# Shaping a Minibinder Against a WGR Domain-Containing Protein

The target is a WGR domain-containing protein from a marine sediment metagenome, and the sequence used here may represent a single domain of it. The binder is a helical miniprotein of 74 residues.

Target sequence: MPKEKMLWSCNGLNSVRSSKLREFRILEWNTFDGNHYRLEGMFNKNESFEFGIFNTQEEAKAYLIGIHQIIEGSK

Starting binder sequence: SNFKPKSLADFFVIFLELLQALQDAKSKKEADKYFKELMELIGQAPKFTKNKNIKRNLKSMTTAAFKAALKRLD

Predicted complex (target, then binder):
Amino acid sequence: MPKEKMLWSCNGLNSVRSSKLREFRILEWNTFDGNHYRLEGMFNKNESFEFGIFNTQEEAKAYLIGIHQIIEGSK
Amino acid sequence: SNFKPKSLADFFVIFLELLQALQDAKSKKEADKYFKELMELIGQAPKFTKNKNIKRNLKSMTTAAFKAALKRLD
């Protein structure tokens, strides 16, 4: 059903079953080279699955929207 | 062939749905069809993002999924 989808990291190297994730987060960090945005799904408070690292918040949000559509499954 | 994403989010939705279809393909012919559709879609990535790593990563992901599908279907 929709909750039991396989979700893929943006680089294609890792996948996770959607039912294993409790929430999604976008973390920002800044370096002298620019801002970076990590989209992750949380297994629990301490462990996460990395979906990707993006150059803009908009890119990370777009990927998350894609993930949400896959989880819903019907569309 | 007629995928016309309206936004980056729409692009990723279509991509992930096609990738799932490739992974679930039941024949080499079906896998080849989805691979070609994915590569055509990936070619549109510059319309929605200047991030060259996205296009590169999606190509790598699609190629790996295609190789795995062909091996599974042998």

The site on the target has a helical side, running from Glu59 to Ile70, and a strand that carries Met6, Leu7 and Trp8 before continuing into a loop from Ser9 to Gly12. Another strand, from Phe51 to Phe54, and the loop residues Lys3, Lys5 and Asn55 complete it. All structures and changes in binding described here are computed predictions, and none has been checked by measurement.

Each variant is made from the best design so far, called the current lead, and compared with it. The first lead is the starting binder, which cannot be placed on the target with any certainty.

## The binder's first helix, with sites in its loop and third helix

The first variant combines Ala9 to Glu, Phe12 to Trp and Glu17 to Pro in the binder's first helix with Asn57 to Val in its third. Its predicted effect on binding, relative to the current lead, is to reduce it. Neither design has a dependable position on the target, so contacts cannot explain the loss. Proline lacks the backbone hydrogen bond donor that a helix needs, which makes it a suspect, but its effect is not isolated.

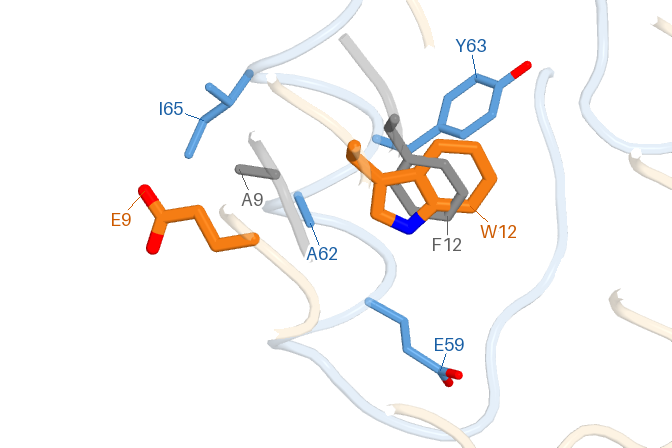
Phe12 to Trp and Ala9 to Glu, with old side chains in gray, new ones in orange, and target Glu59, Ala62, Tyr63 and Ile65 in blue. Each close-up shows one of several predicted models, with close polar atoms joined by dashes; the discussion ignores those that don't recur across predictions.

A single change is made to the first helix: Ala9 to Thr. The predicted outcome for binding is essentially no change. This variant does take up a defined position, with the small, branched threonine against Ala62 and Ile65 of the target helix. That brings no clear advantage, and the starting binder remains the lead.

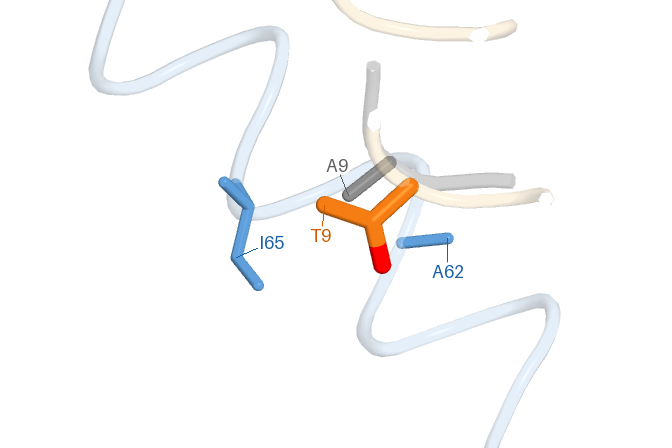
Ala9 to Thr, shown with target Ala62 and Ile65.

Here Leu8 to Asn and Gln23 to Tyr in the first helix are examined together with Asn51 to Tyr in a loop and Asn57 to His in the third helix. Predicted binding is diminished by the combination. The modelled complex is too uncertain to show why, and no one substitution can be blamed.

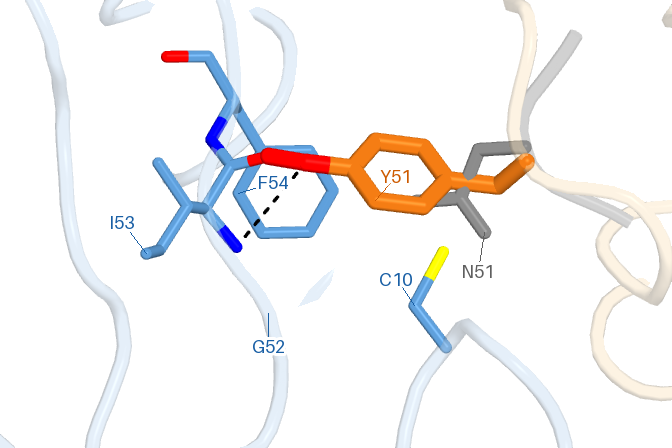
Asn51 to Tyr, with the old binder overlaid on the new pose, beside target Cys10, Gly52, Ile53 and Phe54.

With Leu8 to Glu, Phe12 to Ile and Gln23 to Asn in the first helix, plus Ile54 to Asn in the third, the binder is predicted to hold the target less tightly. Again there are no trustworthy contacts to compare. Making binder positions 8 and 54 polar may remove useful hydrophobic surface, although the result applies only to the group as a whole.

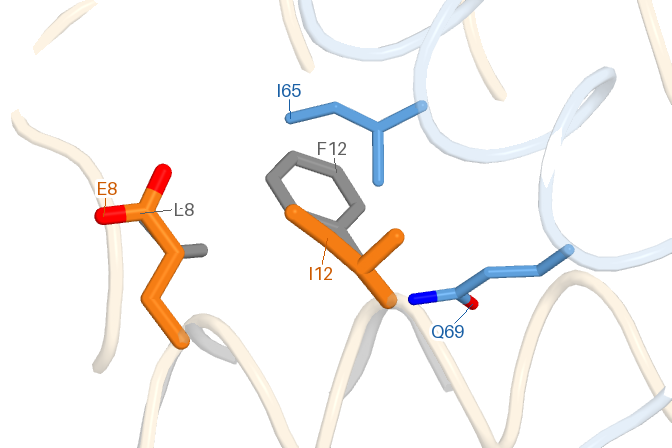
Phe12 to Ile and Leu8 to Glu, with the old binder overlaid on the new pose, beside target Ile65 and Gln69.

What the Leu16 to Thr variant does to predicted binding is reduce it. Its placement is unresolved, so any explanation rests on general chemistry. Threonine offers less nonpolar surface than leucine and is less suited to the middle of a helix, where this residue sits.

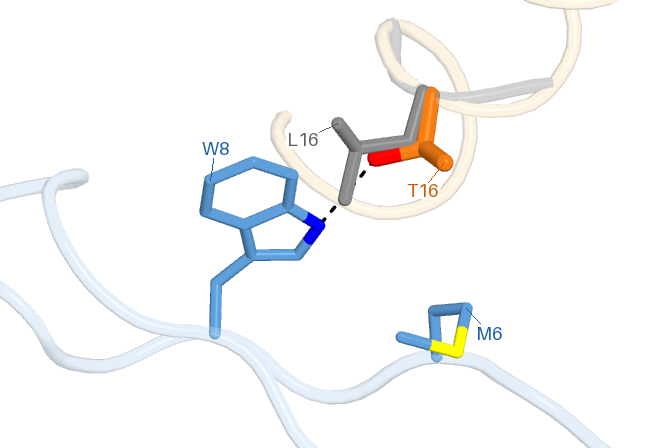
Leu16 to Thr, with the old binder overlaid on the new pose, beside target Met6 and Trp8.

A change is made near the start of the first helix: Leu8 to Tyr. The computed outcome is a decline in binding, again without a reliable arrangement of the two proteins. Asparagine, glutamate and tyrosine here have all appeared in poorer variants, which suggests a preference for leucine, though only tyrosine is tested alone.

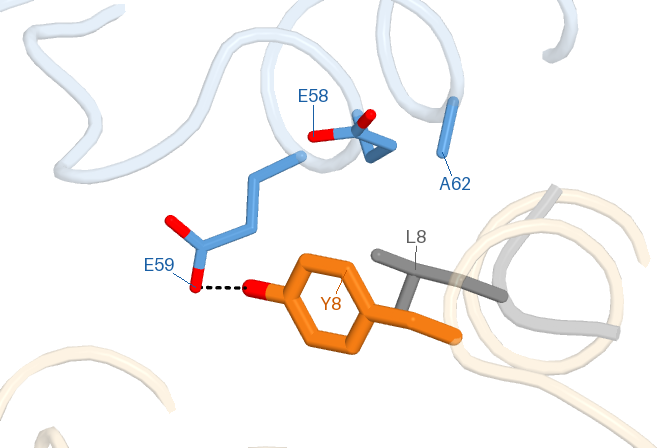
Leu8 to Tyr, shown with target Glu58, Glu59 and Ala62.

Next, Gln23 to Met is examined, toward the far end of the same helix. Predicted binding is practically unaffected. Exchanging an amide for a nonpolar side chain of similar length leaves the binder's position unsettled, and the starting sequence is still the current lead.

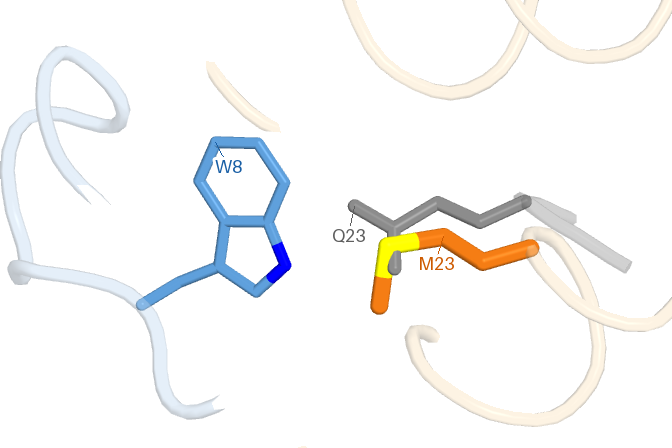
Gln23 to Met, shown with target Trp8.

## Around the target's Trp8 and the adjoining loop

With Met61 to Gln in its third helix, the binder is predicted to bind far more tightly. Where the methionine design has no clear placement, this variant settles onto the target. Binder Gln61 lies against target Trp8 and Gly12 and forms hydrogen bonds to the backbone of target Ser9 and Cys10.

Glutamine has about the reach of methionine but ends in an amide that can both donate and accept hydrogen bonds. Loops often leave backbone groups available for pairing, and these directional bonds probably help to fix the binder's orientation. The variant becomes the current lead.

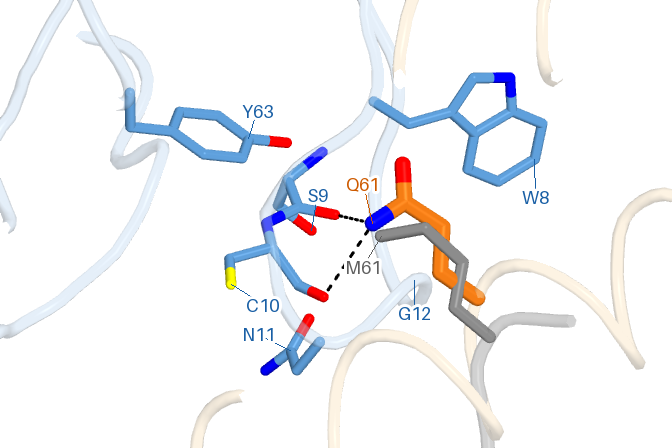
Met61 to Gln, shown with target Trp8, Ser9, Cys10, Asn11, Gly12 and Tyr63.

The predicted effect of Asn57 to Leu, one turn earlier in the third helix, is to weaken binding. Binder Asn57 touches both Cys10 and Asn11 of the target loop. Leucine keeps only the contact with Cys10, and binder Gln61 no longer rests against target Trp8. A compact polar side chain may fit beside this loop better than a bulkier hydrophobic one. Asn57 is retained.

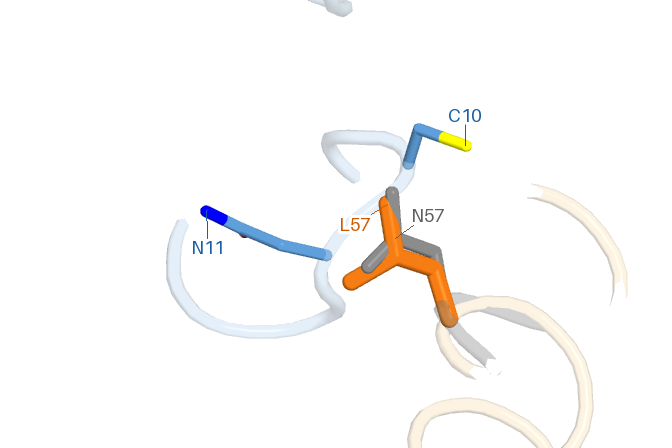
Asn57 to Leu, shown with target Cys10 and Asn11.

A change is made in the first helix: Leu19 to Trp. The outcome is a steep decline in predicted binding. In the lead, binder Leu19 sits against target Trp8, whereas the tryptophan variant has no dependable placement at all. The likely reason is crowding, since a rigid indole needs much more room than the leucine it replaces.

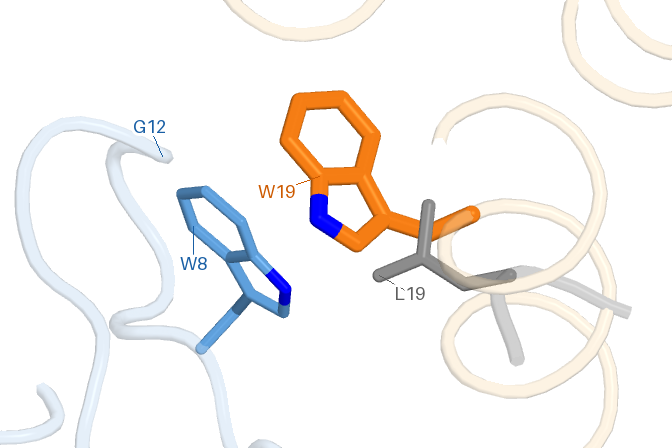
Leu19 to Trp, shown with target Trp8 and Gly12.

Here Gln23 to Arg is examined. Modelled binding is largely unaffected by it. Binder Gln23 only grazes target Met6 and Trp8, while arginine lies against Trp8, as its flat, charged group often does with aromatic rings. Elsewhere, binder Leu16 loses contact with target Ile67, binder Glu17 with target Ile70, and binder Gln61 with target Trp8. Gain and losses plausibly cancel, and the substitution is not kept.

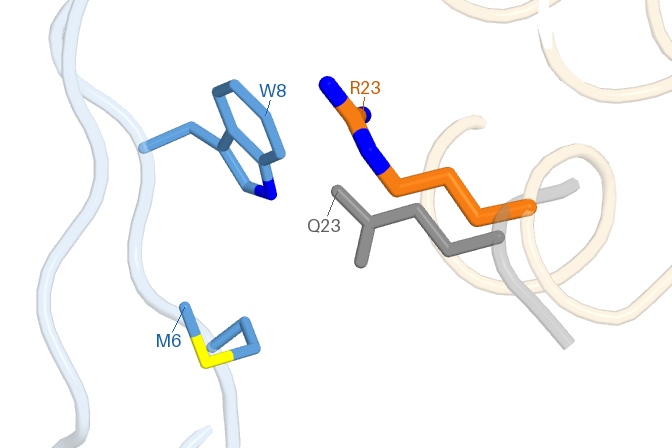
Gln23 to Arg, shown with target Met6 and Trp8.

## The two ends of the binder's first helix

With Ala9 to Thr, now made in the lead that carries Gln61, the binder is expected to bind more tightly. Binder Ala9 touches target Ala62 and Ile65. Threonine touches only Ile65, and binder Val13 gives up its own contact with that residue, so the contacts do not readily explain the gain. The same substitution is neutral in the starting binder, which suggests that its value depends on the rest of the interface. Thr9 is carried forward.

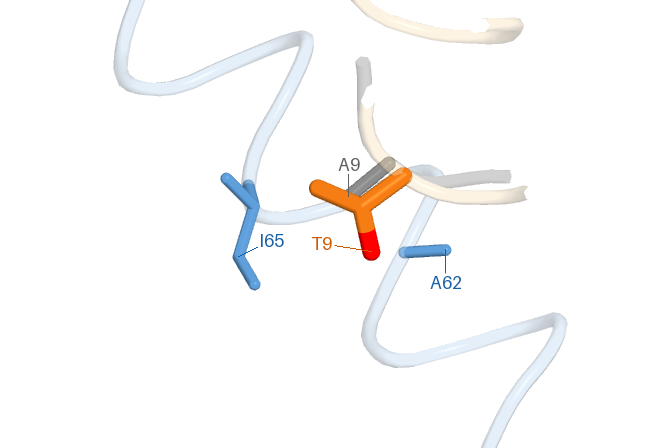
Ala9 to Thr in the binder carrying Gln61, shown with target Ala62 and Ile65.

What the Gln23 to Asn variant does to predicted binding is improve it greatly. In place of glutamine's glancing contacts, binder Asn23 forms hydrogen bonds to the backbone of target Met6 and to target Trp8. The third helix also adjusts: binder Ala65 and Ala68 come to rest on target Trp8, while binder Asn57 loses contact with target Asn11 and binder Gln61 with target Gly12.

Asparagine is one methylene shorter than glutamine, which apparently sets its amide at a better distance from the strand. The longer methionine and arginine bring no gain where they are tried. Asn23 also appears in an earlier, poorer variant, but with three other substitutions and without Gln61, so an unfavorable group need not disqualify each of its members. This variant becomes the current lead.

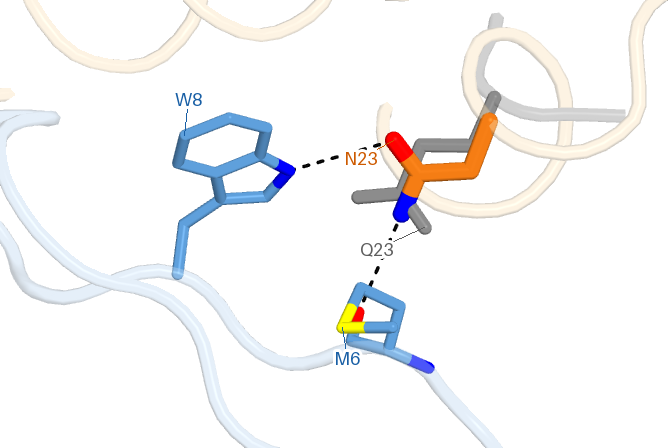
Gln23 to Asn, shown with target Met6 and Trp8.

## The binder's second helix and the side facing the target helix

A change is made to the second helix: Lys33 to Arg. The computed outcome for binding is no appreciable change. Neither side chain makes a lasting contact with the target, and both carry a positive charge, so little difference would be expected. The lead keeps Lys33.

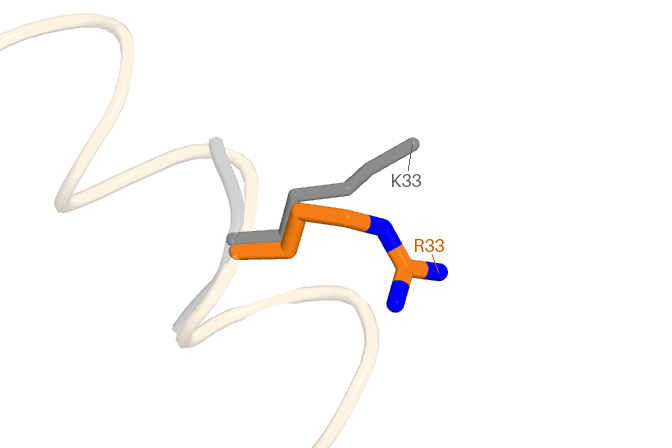
Lys33 to Arg, with no target residue near enough to be drawn.

Here four substitutions are examined together: Glu17 to Asp in the first helix, Thr49 to Ser and Asn51 to Gln in the loop, and Asn57 to Val in the third helix. Predicted binding is sharply diminished, and the binder can no longer be placed reliably.

In the lead, binder Thr49 and Asn51 both form hydrogen bonds to target Glu59, and Asn51 also lies against that residue and target Asn55. Binder Asn57 touches target Cys10, while binder Glu17 merely brushes target Ile70. Three of the changes look conservative, but hydrogen bonds are sensitive to side-chain length and shape. Disturbing those to target Glu59 is one plausible cause, and another hydrophobic residue at binder position 57 may contribute. The variant cannot separate these possibilities.

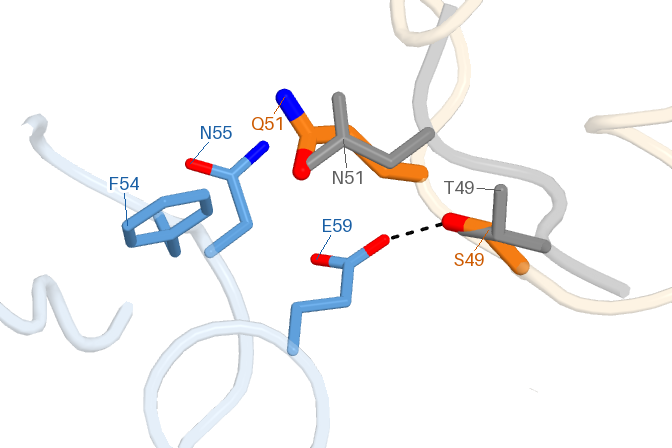
Asn51 to Gln and Thr49 to Ser, shown with target Phe54, Asn55 and Glu59.

With Phe12 to Trp alone, the binder is predicted to bind far less tightly. From the first helix, binder Phe12 fits against target Ala62 and Tyr63, and with tryptophan the complex loses its defined arrangement. The space seems matched to a phenyl ring. The earlier poorer variants with tryptophan or isoleucine here agree with that reading, although both contain other changes. Phe12 stays.

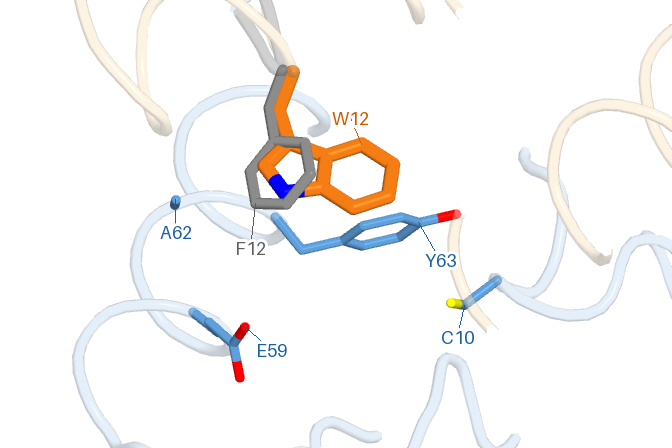
Phe12 to Trp, shown with target Cys10, Glu59, Ala62 and Tyr63.

## The rim of the interface and beyond

The predicted effect of Ser60 to Ala, in the third helix, is essentially nothing. Binder Ser60 rests on target Asn11, whereas alanine makes only faint contact with target Asn11 and Gly12. The hydroxyl group therefore seems to contribute little, and the lead is unchanged.

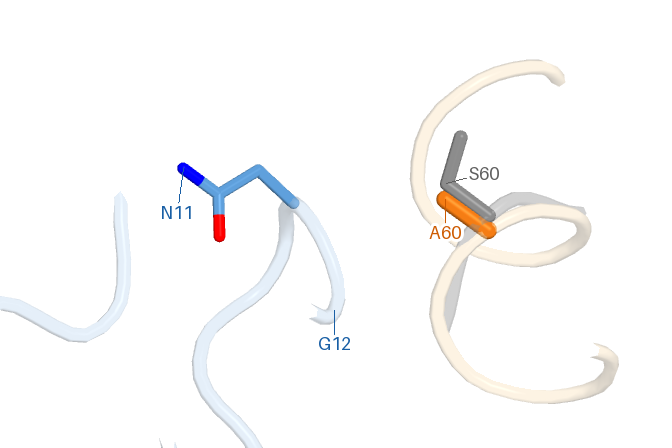
Ser60 to Ala, shown with target Asn11 and Gly12.

A combined change is made to the binder: Asp10 to Glu and Val13 to Ile in the first helix, Leu38 to Ala in the second, and Lys59 to Ile in the third. The outcome is an improvement in predicted binding. Of these positions, only 13 makes steady contact with the target, meeting Gln69 both before and after. Elsewhere, binder Gln61 gains hydrogen bonds to the backbone of target Trp8 and Ser9 relative to the current lead.

Isoleucine adds a little nonpolar surface, and glutamate generally favors a helix more than aspartate does, so a subtle change in how the binder sits is plausible. No single substitution can be credited, and all four are carried forward.

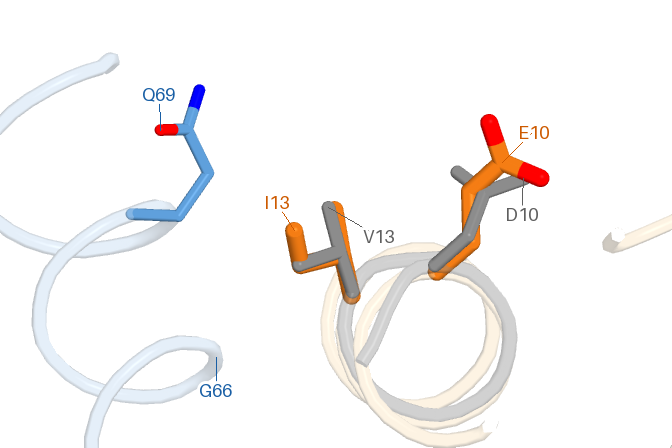
Val13 to Ile and Asp10 to Glu, shown with target Gly66 and Gln69.

## The whole interface

This last variant is the best design overall. It has a confidently modelled interface and is predicted to bind far better than the starting binder, from which it differs by Ala9 to Thr, Asp10 to Glu, Val13 to Ile, Gln23 to Asn, Leu38 to Ala, Lys59 to Ile and Met61 to Gln.

Final binder sequence: SNFKPKSLTEFFIIFLELLQALNDAKSKKEADKYFKEAMELIGQAPKFTKNKNIKRNLISQTTAAFKAALKRLD

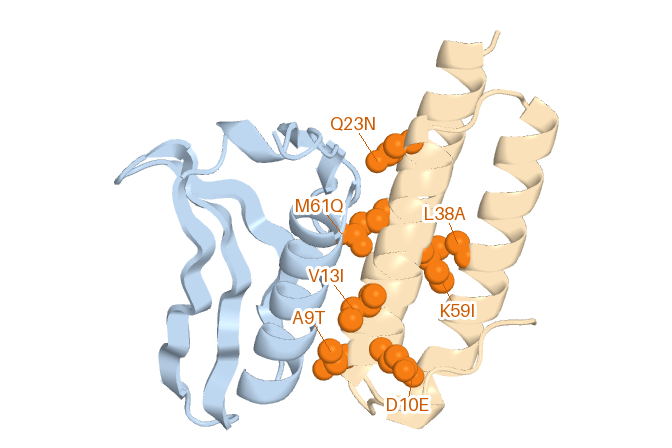
The whole final complex, with the target in pale blue, the binder in pale orange, and side chains that differ from the start as orange spheres.

Above all, the predictions favor amides of suitable length directed at the target's backbone around Trp8: glutamine at binder position 61 and asparagine at 23. In the final model, Gln61 forms hydrogen bonds to the backbone of target Trp8 and Ser9 and also to target Tyr63, while Asn23 engages target Met6 and Trp8. Binder Leu19, Ala64, Ala65 and Ala68 surround that tryptophan with modest nonpolar side chains. Nearby, binder Gln20 bonds to the backbone of target Met6 and binder Asp24 forms a salt bridge with target Lys3, though neither is tested by substitution.

Along the target helix, the predictions favor a mostly hydrophobic binder face made of Leu8, Phe12, Ile13 and Leu16, with threonine at position 9. They also support keeping short polar residues at binder Thr49 and Asn51, opposite target Glu59, and at binder Asn57, beside the target loop, although the evidence for the first two comes only from contacts and grouped substitutions.

The predictions disfavor tryptophan at binder positions 12 and 19 most strongly, and also tyrosine at 8, threonine at 16 and leucine at 57. What they favor for this target is closely fitted packing without excess bulk, held in place by polar side chains that reach its backbone.